# A nanobody against the helical face of ClpS

A binder at this site has to cover a helix that is acidic at one end and basic at the other, with small and nonpolar side chains in between. Charges buried there need partners, and the middle calls for a close fit. The target was the ATP-dependent Clp protease adaptor ClpS from a Planctomycetota bacterium, and the binder was a 117-residue nanobody. All structures and changes in binding described here were computed, and none was measured.

Target sequence: MAHHLSPGPRSMPPPDTVAIPKRERASQSQRHPGWRVVLFNDDVNAIEMVILALQKAASLSLEVAEMVAQEAHLEGSAVVKRGLNEEDAAIMCGNLKRYSRIPGLTPGVTAVPEIDD

Starting nanobody: QVQLVESGGGLVQSGDSLRLSCTASGRSISIYTIGWYRQAPGKRRELVADILINGDTYYADSVKGRFTISRDNTKDTVYLQMNSLKPEDTAVYYCNAPKFDDPENYWGKGTQVTVSS

In silico complex, binder last:
Amino acid sequence: MAHHLSPGPRSMPPPDTVAIPKRERASQSQRHPGWRVVLFNDDVNAIEMVILALQKAASLSLEVAEMVAQEAHLEGSAVVKRGLNEEDAAIMCGNLKRYSRIPGLTPGVTAVPEIDD
Amino acid sequence: QVQLVESGGGLVQSGDSLRLSCTASGRSISIYTIGWYRQAPGKRRELVADILINGDTYYADSVKGRFTISRDNTKDTVYLQMNSLKPEDTAVYYCNAPKFDDPENYWGKGTQVTVSS
């Protein structure tokens, strides 16, 4: 039943449309942060499952996971993690959904990968 | 990208056991939650068992007590031990790893399990 849902990261704006300092790409390993994961608020997933997902799928401490969950609730969204490549950001979003869901009851959180300026 | 290959299906008699394997290549299985799904003829694909990165598990009610999901990250493999098989367990079994915005991403090709009485 889980059909493809969202428009996908390929529609994200290019990161170099403004006066961003020119940076040359050096290697794949960690030269330049590229992507972040953004968690969106919802009113259907249990907060305890959201916090667990942030700890386990994004490797956040309990305190940071609680702060991120609260920020998403209060502001509508929150950044979970930065400095990821595109594929790893997308994987983290999938794992966050899987950790936070209660099969048959709640769907798990919505998180998206975004280019990080 | 990760590729998933299921194996271990076959024709067995009611009451028999089978062990399915889902082996990952391209990326380590350790970074994914993995689910086993099955689809019987004329039915929707259904979640059978799920294993999170930390080893926590979920089982559908129809298989609780008979099926056991486990992971061995050193072999890049997730297993589904299926005991006390019944004709209603006849289906194609698929393993799946999550990724944002790609509902067909990271599915295996499936392995047929047929349980005769």

Numbering runs sequentially along each chain and follows no antibody scheme. Every swap was in the binder, and each mutant was built on the current lead and compared with it.

## CDR3 and CDR2 along the helix

The first mutant combined P98D and F100M in CDR3. Binder P98 lay against target G94, N95 and R98, while binder F100 made a backbone hydrogen bond with target A90 and rested on A90, C93, V112 and P113. With these swaps, the binder ended up binding worse in the prediction. It could not be placed reliably on the target. A buried carboxylate or the loss of a flat ring could each have been responsible.

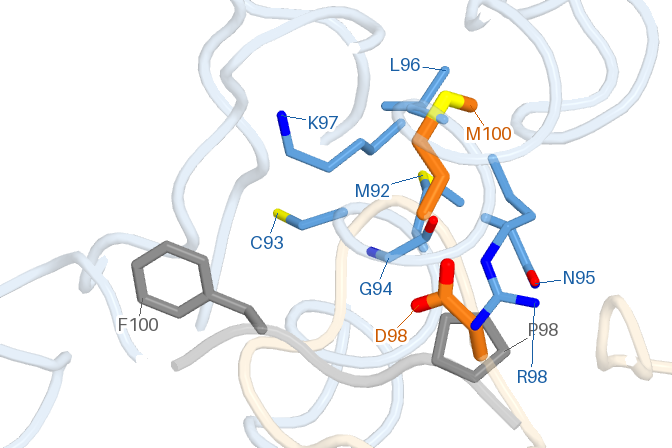
P98D and F100M laid onto the earlier pose near target G94, N95 and R98, with old side chains gray, new ones orange and target residues blue. The close-ups each come from a single predicted structure, whose polar contacts are dashed; only those that persist from model to model count as bonds in the text.

L52V shortened a CDR2 side chain that touched target Y99. Following this swap, the binder was predicted to bind less tightly. Its position on the target became uncertain, perhaps because valine could not reach the tyrosine ring.

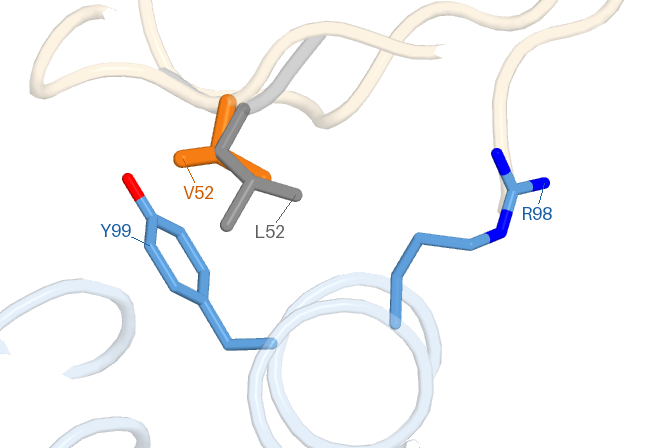
L52V superimposed on the earlier pose, beside target R98 and Y99.

## Around target A90, I91 and G94

Y32F removed the hydroxyl from a CDR1 ring that sat against target I91. With it, the modelled binder gripped the target far better, and this mutant became the current lead. F32 kept the same partner, so the contacts alone did not explain the gain. Plausibly, a purely nonpolar ring was easier to bury beside isoleucine than one carrying an unpaired hydroxyl.

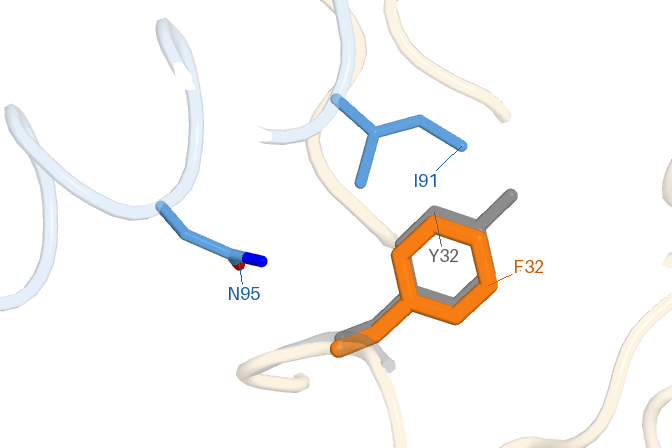
Y32F beside target I91 and N95.

P98L and F100Y enlarged the binder's proline over target G94 and its ring over target A90, V112 and P113. Applied to the lead, they yielded a much looser predicted binder. No dependable binding mode emerged, and this mutant alone could not show which swap mattered more.

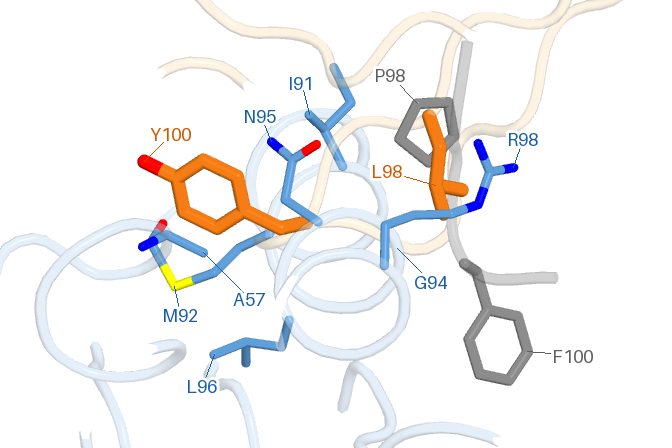
P98L and F100Y laid onto the earlier pose, near target I91, G94, N95 and R98.

P98Q replaced the same proline, and Y106L replaced a CDR3 tyrosine that hydrogen-bonded to target E87. As for this pair, the binder ended up with far worse computed binding. The model did not settle on a placement. Leucine could not supply the hydrogen bond, and glutamine may have crowded the helix.

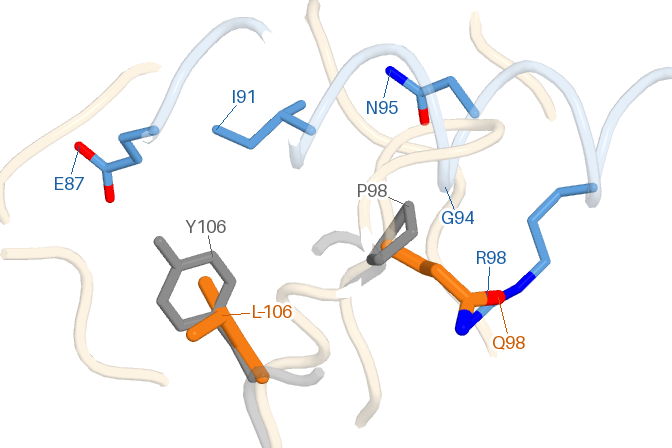
P98Q and Y106L on the earlier pose, with target E87, I91, G94, N95 and R98.

K99L changed a CDR3 lysine that leaned on target A90. Following the swap, the binder was expected to hold the target less tightly. Binder L99 touched both A90 and I91 of the target, but framework L47 lost contact with target P103. The added nonpolar contact may have come at the price of shifting the whole nanobody.

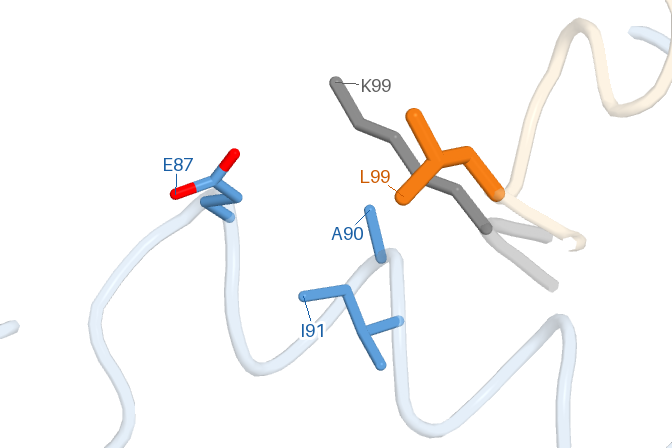
K99L beside target E87, A90 and I91.

F100Y was then tried alone, on the ring covering target A90, V112 and P113. With it, the binder's predicted grip was worse. Binder Y100 kept those contacts and the backbone bond to A90, and also reached target R10 and C93. Binder Q1 gained a backbone hydrogen bond with target E87. These additions did not account for the loss, though the hydroxyl may have been costly to bury in a largely nonpolar patch.

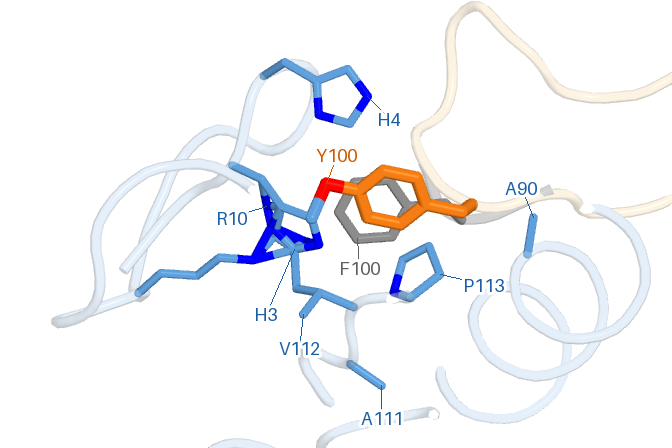
F100Y among target R10, A90, V112 and P113.

P98L was also tried alone, at the binder's contact with target G94, N95 and R98. It yielded a far looser binder in the model, with no trustworthy pose. This swap was therefore enough to explain the earlier result with F100Y. Proline probably both shaped the loop and fitted compactly over the glycine, which would be consistent with the aspartate and glutamine mutants too.

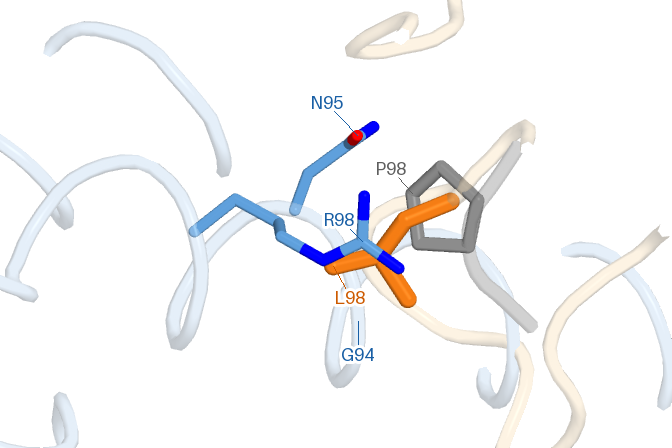
P98L overlaid on the earlier pose, facing target G94, N95 and R98.

## CDR1, CDR2 and the target's basic residues

The next mutant carried I31L and N105D. Binder I31, in CDR1, made a backbone hydrogen bond with target N95, and binder N105, in CDR3, only grazed target R98. After these swaps, the binder ended up binding far worse by prediction. Its placement was unresolved. Leucine could in principle have kept the backbone bond, so the old contacts offered no clear explanation.

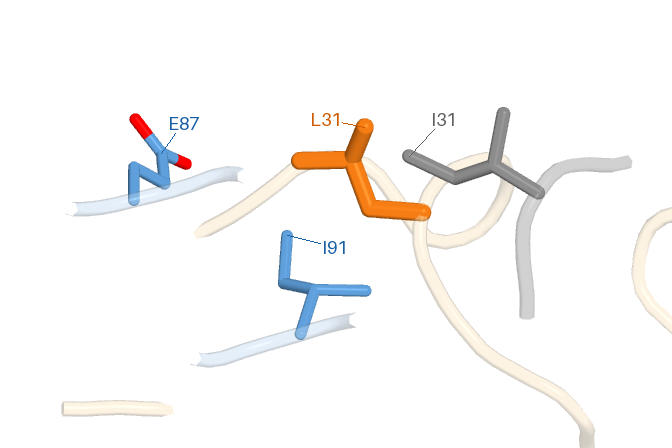
I31L near target E87 and I91.

D50G and I53S both fell in CDR2. Binder D50 formed a salt bridge with target R101, and binder I53 met target Y99 through nonpolar contact and a backbone hydrogen bond. Following these swaps, binding was predicted to be much less tight. No convincing complex was found, perhaps because a charge pair and nonpolar cover were removed together.

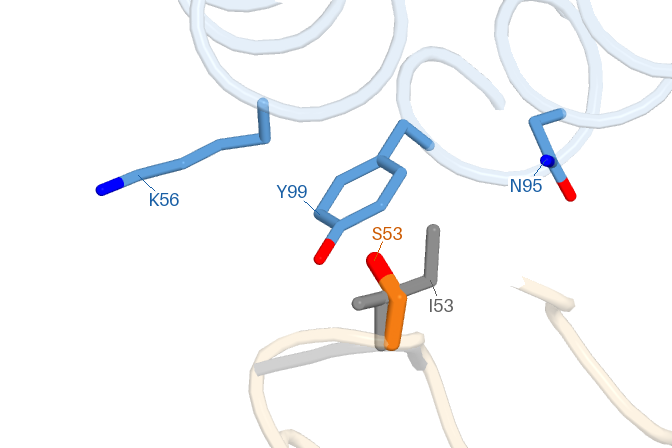
I53S laid onto the earlier pose, near target K56, N95 and Y99.

D50S and P98Q altered the binder's salt bridge to target R101 and its proline over target G94. With both, the computed grip was far worse. The pose was again uncertain, and since each position had already featured in weaker mutants, neither could be singled out.

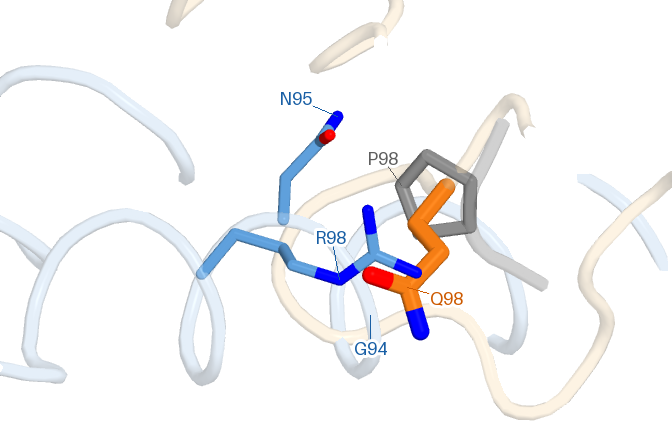
P98Q superimposed on the earlier pose, with target G94, N95 and R98.

K99S and F100I changed neighbouring CDR3 residues that both touched target A90, the ring also reaching target V112 and P113. Together they yielded a much looser predicted binder, whose orientation could not be established. Smaller side chains probably left this patch poorly covered.

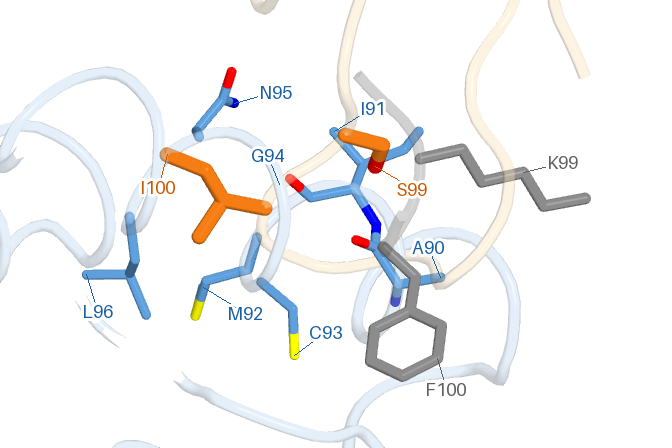
K99S and F100I on the earlier pose, beside the target helix from A90 to L96.

D50Y, on its own, replaced the binder's partner for target R101. As for this swap, the modelled binder ended up binding far worse and had no reliable position. Glycine, serine and tyrosine differ widely in size but all lack a charge, so the lost salt bridge was the simplest common explanation. Only tyrosine had been tested alone, however, and its bulk may also have counted.

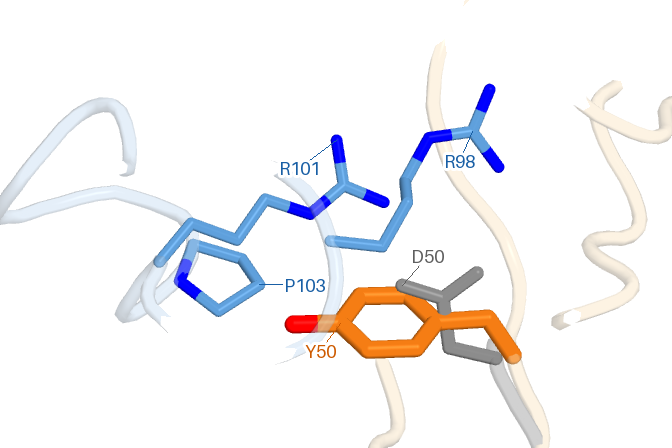
D50Y laid onto the earlier pose, near target R98, R101 and P103.

N54D and K99G came next. Binder N54, in CDR2, touched target Y99 and shared a backbone hydrogen bond with it, while binder K99 rested on target A90. Following these swaps, the binder was predicted to bind about as tightly as the current lead, which was retained. Binder D54 added a salt bridge to target K56 and further hydrogen bonding to target Y99, and binder Q1 gained a backbone bond with target E87. However, binder G99 hardly met the helix, and binder F100 lost its backbone bond to target A90. A gain in CDR2 may have been cancelled by a slacker CDR3.

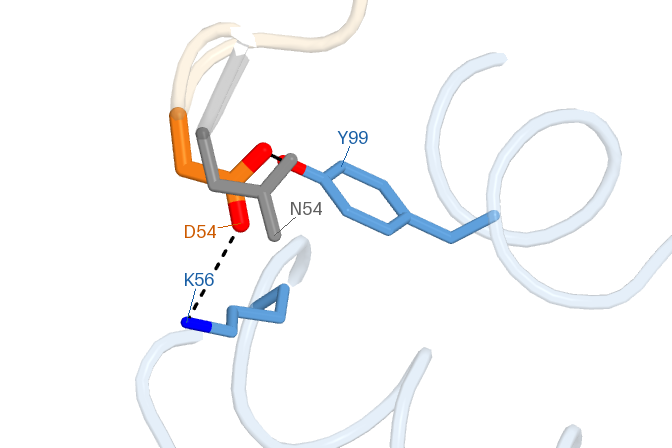
N54D beside target K56 and Y99.

N54D was then paired with N105D, changing the binder's asparagines beside target Y99 and at the fringe of target R98. With this pair, the binder gripped far better in the prediction and became the current lead. Binder D54 made the same contacts with target K56 and Y99 as in the previous mutant, binder D105 formed a salt bridge with target R98, and binder Y106 gained contact with target I91. Aspartate is nearly the same size as asparagine, so both swaps probably added charge pairing with little disturbance. Neither was tested alone. The result also suggested that I31L had been the likelier problem in the earlier N105D mutant.

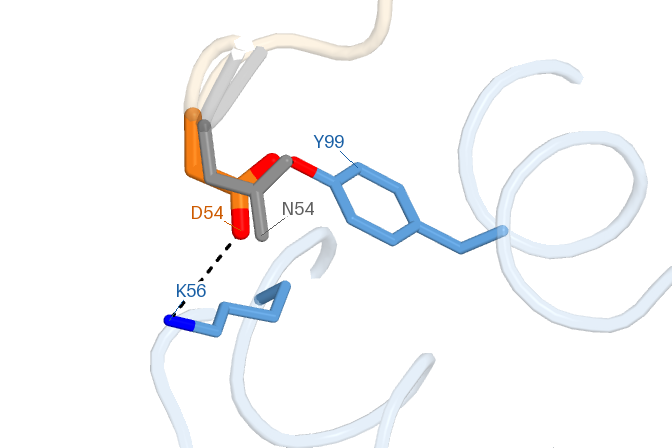
N54D, from the mutant that also carried N105D, with target K56 and Y99.

## The middle of the helix and its flanks

T33G and D105I followed. Binder T33, in CDR1, hydrogen-bonded to target N95 through backbone and side chain and touched target R98 and Y99, while binder D105 paired with target R98. Applied to the lead, the swaps yielded a far looser computed binder. It had no well-defined pose, plausibly because both sides of target R98 lost their support.

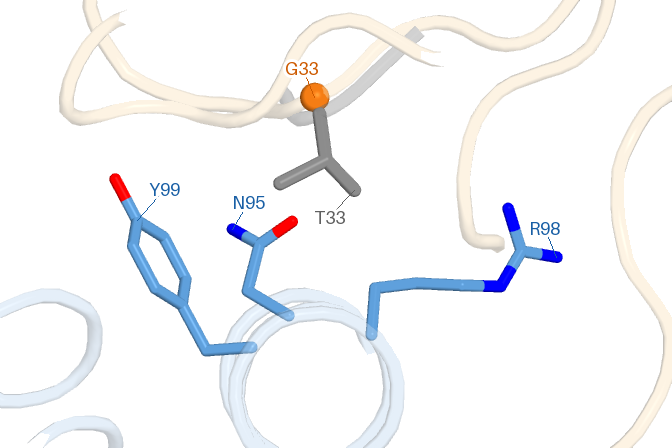
T33G overlaid on the earlier pose, near target N95, R98 and Y99.

T33I alone replaced the binder's hydroxyl-bearing partner of target N95. As for this swap, the binder ended up with worse predicted binding. Binder I33 kept the backbone bond and touched target N95, R98 and Y99, but the side-chain hydrogen bond was gone. Binder I53 lost its backbone bond to target Y99, and binder D54 no longer lay against that ring. The position seemed to need a small hydrogen-bonding group, with extra bulk perhaps displacing CDR2.

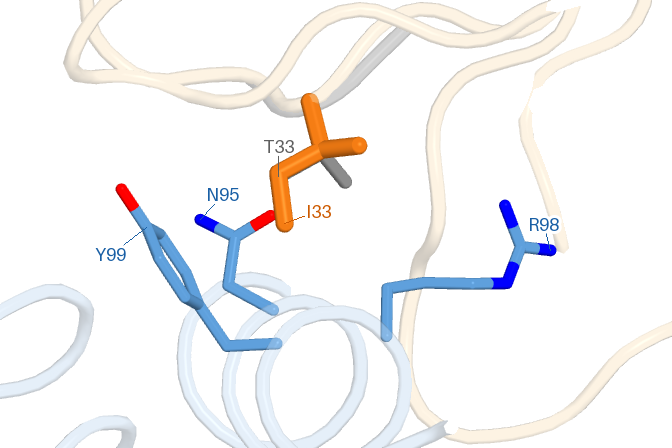
T33I beside target N95, R98 and Y99.

F32N replaced the binder's ring on target I91. Following the swap, the binder was expected to bind far less tightly. Binder N32 only brushed target I91 and N95, binder Y106 lost contact with I91, and binder F100 lost its backbone bond to target A90. Together with the tyrosine comparison, this suggested that a nonpolar ring here also steadied the neighbouring CDR3.

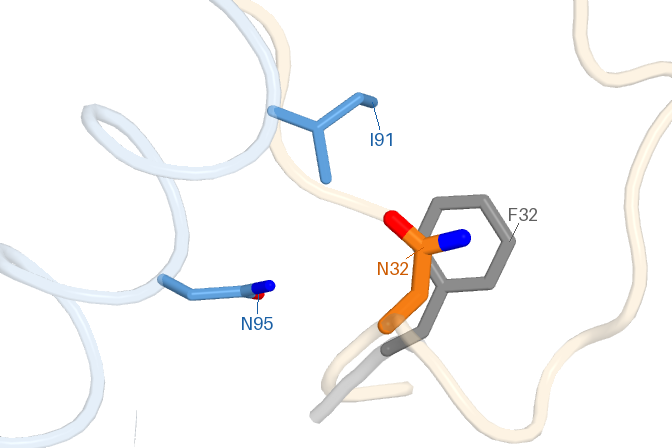
F32N near target I91 and N95.

L52F and F100W enlarged two nonpolar side chains. In the current lead, binder L52 touched target R98 and Y99, and binder F100 touched target C93 and P113 while making its backbone bond to A90. With these swaps, the modelled grip was better, and the mutant took over as the lead. Binder F52 kept the same partners, and binder W100 held the backbone bond while spreading over target A90, C93, V112 and P113. Elsewhere, binder Y37 gained a hydrogen bond to target R101, binder D102 a salt bridge to target K97, and binder I53 contact with target N95. Binder T33 lost touch with target Y99, as did binder Y106 with target I91. Broader rings probably filled the interface more fully, though their contributions could not be separated.

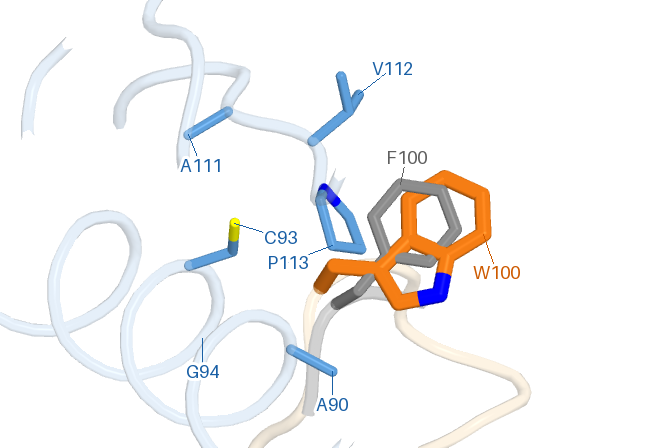
F100W among target A90, C93, G94, A111, V112 and P113.

## The whole interface

This last mutant was the best design overall, carrying Y32F, L52F, N54D, F100W and N105D. It was predicted to bind far better than the starting nanobody, and its interface was modelled with confidence.

Final nanobody: QVQLVESGGGLVQSGDSLRLSCTASGRSISIFTIGWYRQAPGKRRELVADIFIDGDTYYADSVKGRFTISRDNTKDTVYLQMNSLKPEDTAVYYCNAPKWDDPEDYWGKGTQVTVSS

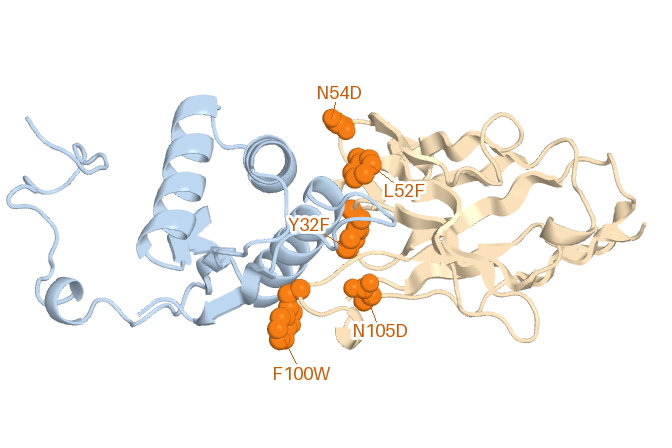
The final complex, with the target pale blue, the binder pale orange and the side chains that differ from the start as orange spheres.

The predictions favored aromatic cover on the target's nonpolar patches. Phenylalanine suited binder position 32, against target I91. The best design had tryptophan at binder 100, over target A90, C93, V112 and P113, and phenylalanine at binder 52, against target R98 and Y99, although these two were only tested together. In the middle of the helix, the models preferred compact residues: proline at binder 98 over target G94, and threonine at binder 33 to hydrogen-bond with target N95.

They also favored charge matching, with aspartates at binder 50, 54 and 105 facing target R101, K56 and R98. In the final model, binder D102 met target K97, while binder R27 and Y106 engaged the acidic end around target E87.

The predictions argued against tyrosine at binder 32 or 100, a small polar residue at 32, a shorter side chain at 52, and any tested replacement of binder T33, D50 or P98. Nonpolar contact was not enough in itself, since leucine at binder 99 and isoleucine at binder 33 each touched more of the target yet weakened predicted binding.